Side-chain preferences of a nanobody against a plasmid maintenance system killer protein

The methionine that begins the plasmid maintenance system killer protein of Pseudomonadota lies within the site examined here, against both the framework and the second complementarity-determining region (CDR2) of a 117-residue nanobody. All structures and binding outcomes are computed predictions, and experiments might show otherwise.

Target sequence: MIISFRHAGLQAFFETGSKARIRPDHAARLRRILGVLDGASSIEQVRIPGYDLHKLGGNLAEFWSVKVNGNWRVIFRFDAGEVELVDYLDYH

Starting nanobody: QLQLVESGGGLVQAGGSMRLSCAASGSISSDTMGWHRQAPGKQRELVAAIFGSLEKYDDSVKGRFTISRDNTKNTVYLQMNSLKVEDTAVYYCARYVYSGLSVKDYWGQGTQVTVSS

Numbering is sequential along each chain and follows no antibody scheme. All substitutions are in the nanobody, and each variant is compared with the parent sequence, the best design up to that point.

1. S53Y replaces a CDR2 serine that hydrogen-bonds to target E15 through both backbone and side chain. Predicted binding trails far behind that of the parent sequence. No reliable complex emerges, perhaps because tyrosine is too large here.

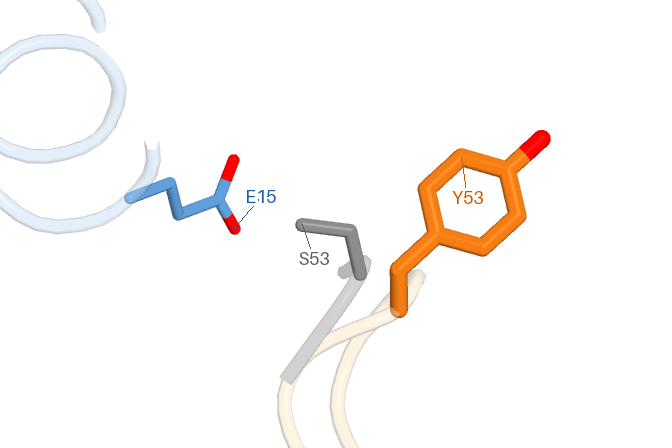
S53Y overlaid on the earlier pose near target E15, with the old side chain gray, the new one orange and target residues blue. Dashes in these pictures mark polar contacts in a single prediction; the text follows the consensus of the predictions, so the two can differ.

2. T32K alters a CDR1 threonine bonded to the backbone of target I3, while Y98L removes a CDR3 tyrosine contacting target S4, E84 and L85. Set against the parent sequence, the variant is predicted to bind far less well. Its placement is uncertain, and the two effects cannot be separated.

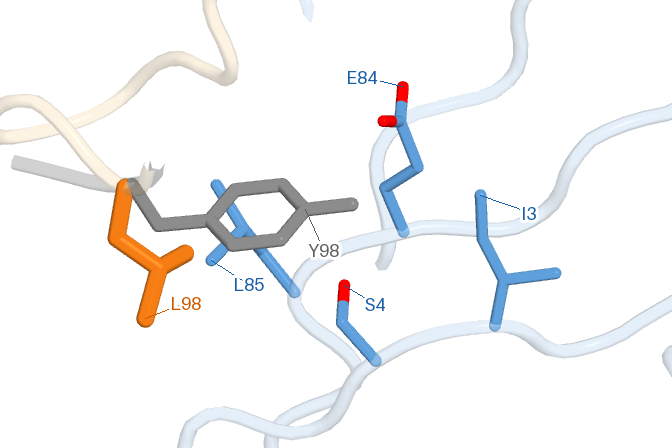
Y98L overlaid on the earlier pose, with target I3, S4, E84 and L85.

3. F51W enlarges the CDR2 ring lying along target I2, I3, S4 and F5. If it is introduced, the computed verdict is severe impairment. No dependable pose results, suggesting that this stretch cannot accommodate an indole.

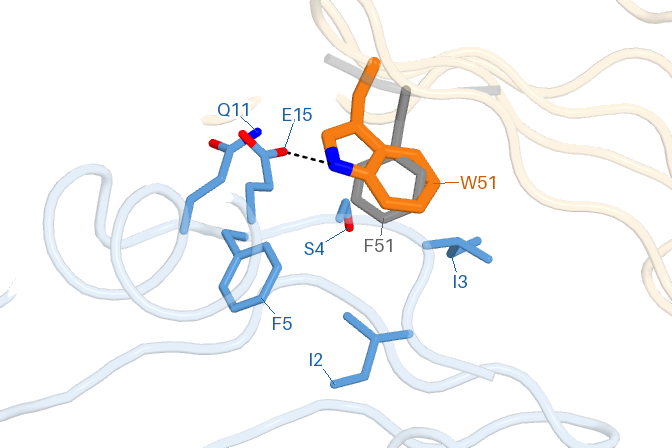
F51W beside target I2 to F5, Q11 and E15.

4. Y98D replaces the tyrosine that hydrogen-bonds to target S4 and E84. Modelled binding falls far short of the parent's. The complex is unresolved, but losing the ring and placing an acid near target E84 are plausible causes.

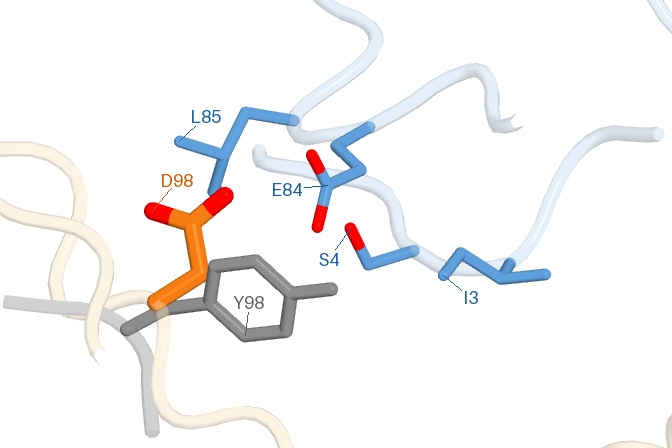
Y98D overlaid on the earlier pose, with target S4, E84 and L85.

5. L54S and L101Y replace two leucines, the first touching target F14 and E15, the second target R6, N59, L60 and F63. Predicted binding proves far superior, and this variant becomes the parent sequence. S54 hydrogen-bonds to target E15, while Y101 bonds to target R6 and D87 and rests against L60, F63 and I75. Both hydroxyls seem to suit these partly polar surfaces, although neither substitution is tested alone.

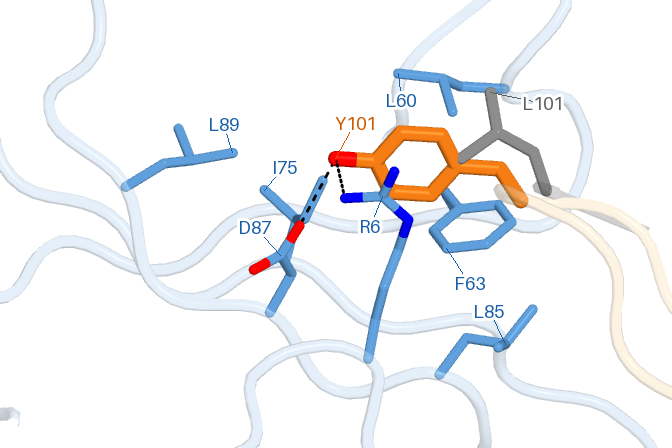
L101Y among target R6, L60, F63, I75 and D87.

6. V103A shortens a CDR3 valine resting on target R77. The predicted verdict is a large loss of binding. Alanine scarcely reaches the arginine, and nanobody Y96 loses its hydrogen bond to target E82, so valine may help position the loop.

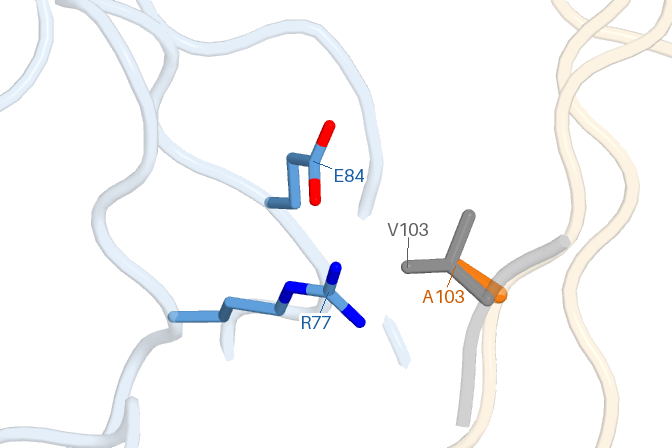
V103A near target R77 and E84.

7. F51N removes the ring along target I2 to F5, and S53G removes a hydroxyl bonded to target E15. Computed binding lags far behind that of the parent sequence. No convincing arrangement is found; lost nonpolar contact and a looser CDR2 could both contribute.

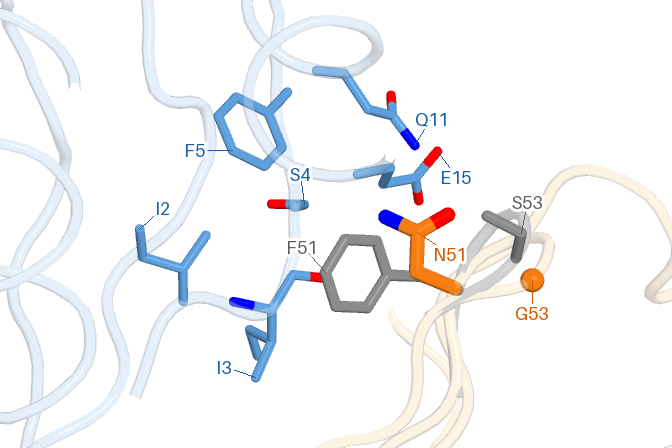
F51N and S53G overlaid on the earlier pose, with target I2 to F5 and E15.

8. T32L replaces the threonine that touches target I3 and bonds to its backbone. Against the parent sequence, predicted binding is greatly inferior. The nanobody cannot be placed with confidence, possibly because leucine adds bulk while removing the bonding hydroxyl.

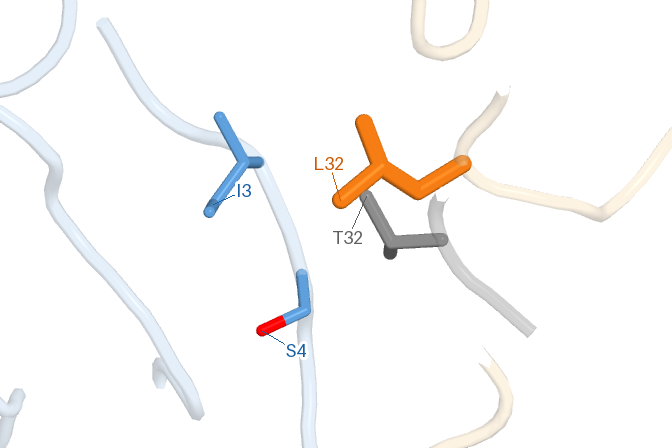
T32L beside target I3 and S4.

9. V103H exchanges the valine on target R77 for histidine. With this substitution, modelled binding is strongly impaired. Histidine touches and hydrogen-bonds to the arginine, yet the bond from nanobody Y96 to target E82 again disappears. A compact, branched residue may support the loop better.

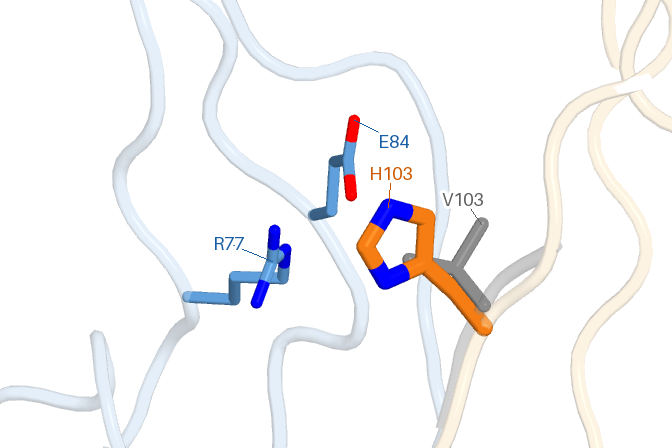
V103H near target R77 and E84.

10. S53T modifies the serine bonded to target E15, and K56R replaces a lysine that touches target M1 and F14 and forms a salt bridge with D38. Predicted binding surpasses that of the parent sequence, and both substitutions are carried forward. T53 bonds to target E15 through backbone and side chain, while R56 keeps the lysine's partners. Either conservative change may refine the fit.

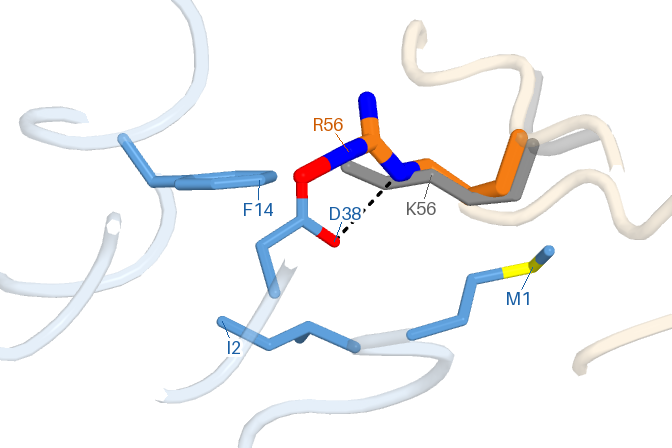
K56R among target M1, I2, F14 and D38.

11. Y98S shrinks the tyrosine contacting target S4, E84 and L85. Compared with the parent sequence, the variant is inferior in computed binding. Serine only grazes target L85, nanobody V103 shifts from target R77 to L85, and nanobody T53 loses a bond to target E15. The hydroxyl apparently needs the ring to reach its partners.

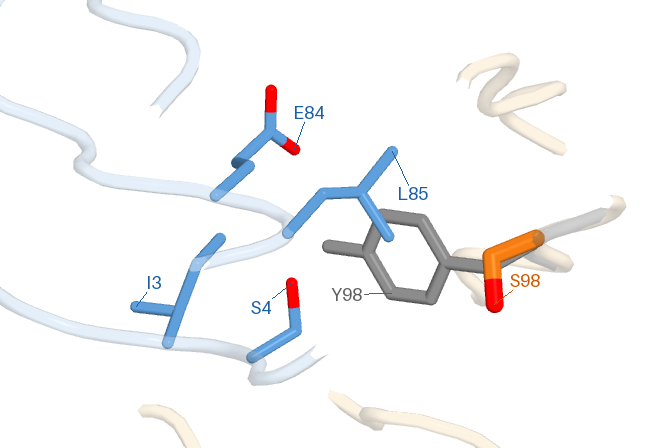
Y98S near target S4, E84 and L85.

12. T53G removes a side chain bonded to target E15, and V103R replaces the valine on target R77. If both are introduced, the prediction is impairment. G53 keeps only the backbone bond, while R103 forms salt bridges with target E82 and E84. Nanobody Y101 gains a backbone bond to target R77 but loses packing against I75 and D87, and nanobody Y96 loses its bond to target E82. The losses seem to outweigh the gains.

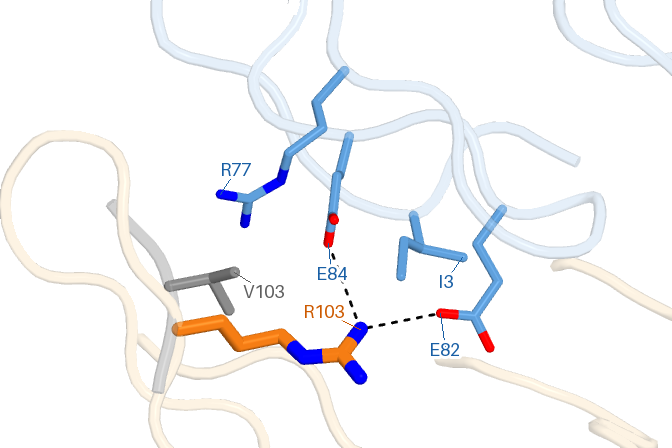
V103R among target I3, R77, E82 and E84.

13. Y96R replaces the CDR3 tyrosine that touches target I3 and bonds to E82. Predicted binding trails that of the parent sequence. Arginine retains target I3 and forms salt bridges with E82 and E84, so the contacts do not explain the decline.

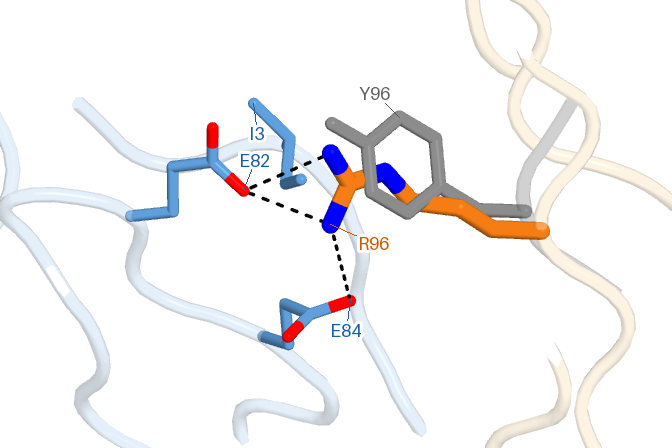
Y96R beside target I3, E82 and E84.

14. Y101P removes the tyrosine contacting target R6, L60, F63, I75 and D87, while S102G removes a serine that just brushes target L85. Beside the parent sequence, modelled binding is far inferior. No trustworthy pose remains, perhaps reflecting both the missing ring and an altered CDR3 backbone.

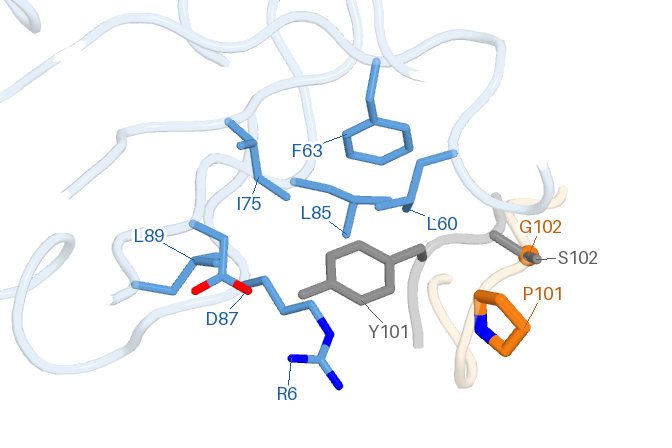
Y101P and S102G overlaid on the earlier pose, with target R6, F63, L85 and D87.

15. Y98K substitutes lysine for the tyrosine bonded to target S4 and E84. The computed verdict is weaker binding. Lysine touches target L85 and bonds to the backbone of F5, but both original bonds vanish, as do the nanobody's Y96 bond to target E82 and Y101 contact with target I75. A flexible chain appears to replace the ring poorly.

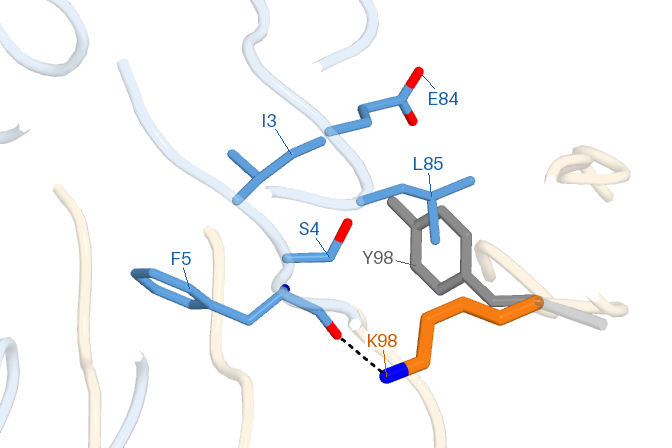
Y98K near target S4, F5, E84 and L85.

16. Y96E and Y101I replace two tyrosines, one engaging target I3 and E82, the other the target patch around F63 and D87. Predicted binding falls far below that of the parent sequence. The pose is indeterminate; repulsion from target E82 and the loss of both rings are possible causes.

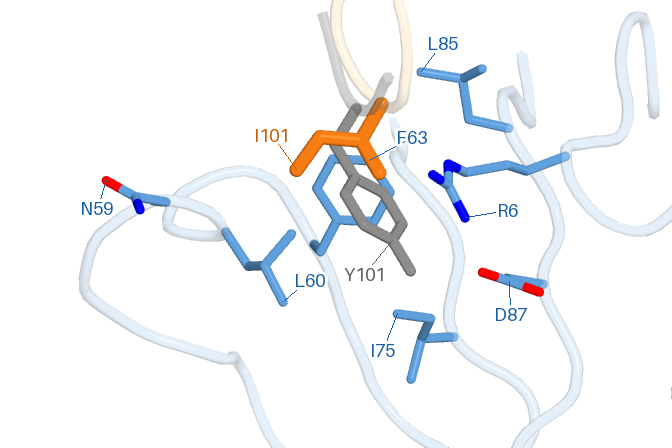
Y101I overlaid on the earlier pose, with target R6, L60, F63 and D87.

17. F51L replaces the ring touching target I2 to F5 and Q11, and T53H replaces the threonine bonded to target E15. Set against the parent sequence, the variant is expected to bind less well. Leucine keeps all but target Q11, and histidine keeps only the backbone bond. Either loss could be responsible.

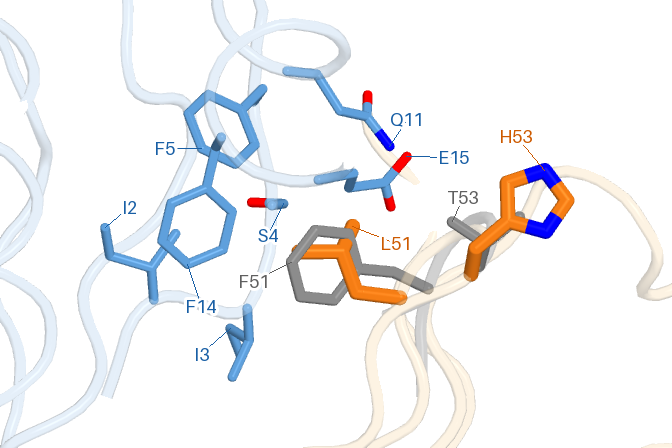
F51L and T53H beside target I2 to F5, Q11 and E15.

18. D105K reverses the charge of a CDR3 residue with no persistent target contact. If it is introduced, the predicted verdict is improvement, and the substitution is kept. Lysine forms salt bridges with target D79, E82 and E84, although nanobody Y101 loses its packing against target D87. The gain probably comes from complementing this acidic cluster without giving up an interface side chain.

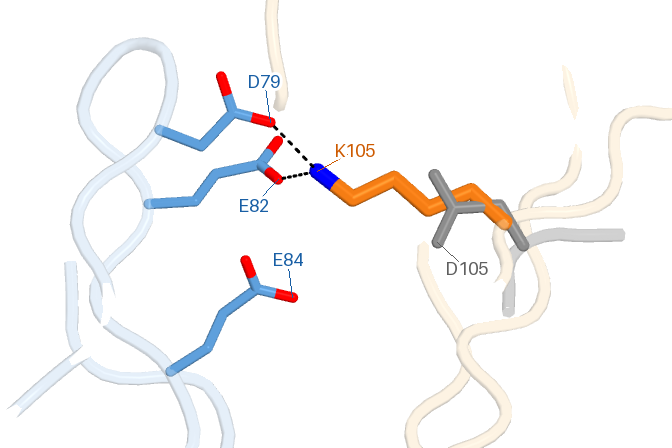
D105K beside target D79, E82 and E84.

The best design overall carries S53T, L54S, K56R, L101Y and D105K. Its interface is modelled with confidence, and its predicted binding far exceeds that of the starting nanobody.

Final nanobody: QLQLVESGGGLVQAGGSMRLSCAASGSISSDTMGWHRQAPGKQRELVAAIFGTSERYDDSVKGRFTISRDNTKNTVYLQMNSLKVEDTAVYYCARYVYSGYSVKKYWGQGTQVTVSS

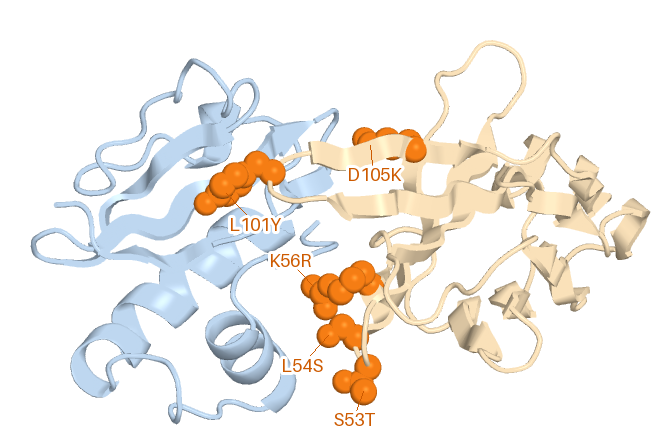
The final complex, with the target pale blue, the nanobody pale orange and side chains that differ from the start as orange spheres.

The predictions favor a binder that covers the target's N-terminal stretch with threonine at 32 and phenylalanine at 51. Small hydroxyl residues at 53 and 54 near target E15, and arginine at 56 against target D38, are also favored, though introduced only in paired substitutions. In CDR3, tyrosines at 96, 98 and 101 combine packing with hydrogen bonds, valine at 103 rests on target R77, and lysine at 105 meets the acidic cluster. The predictions disfavor extra bulk at 32 or 51, large rings at 53, and replacement of those tyrosines or the valine, even where the replacement makes new salt bridges.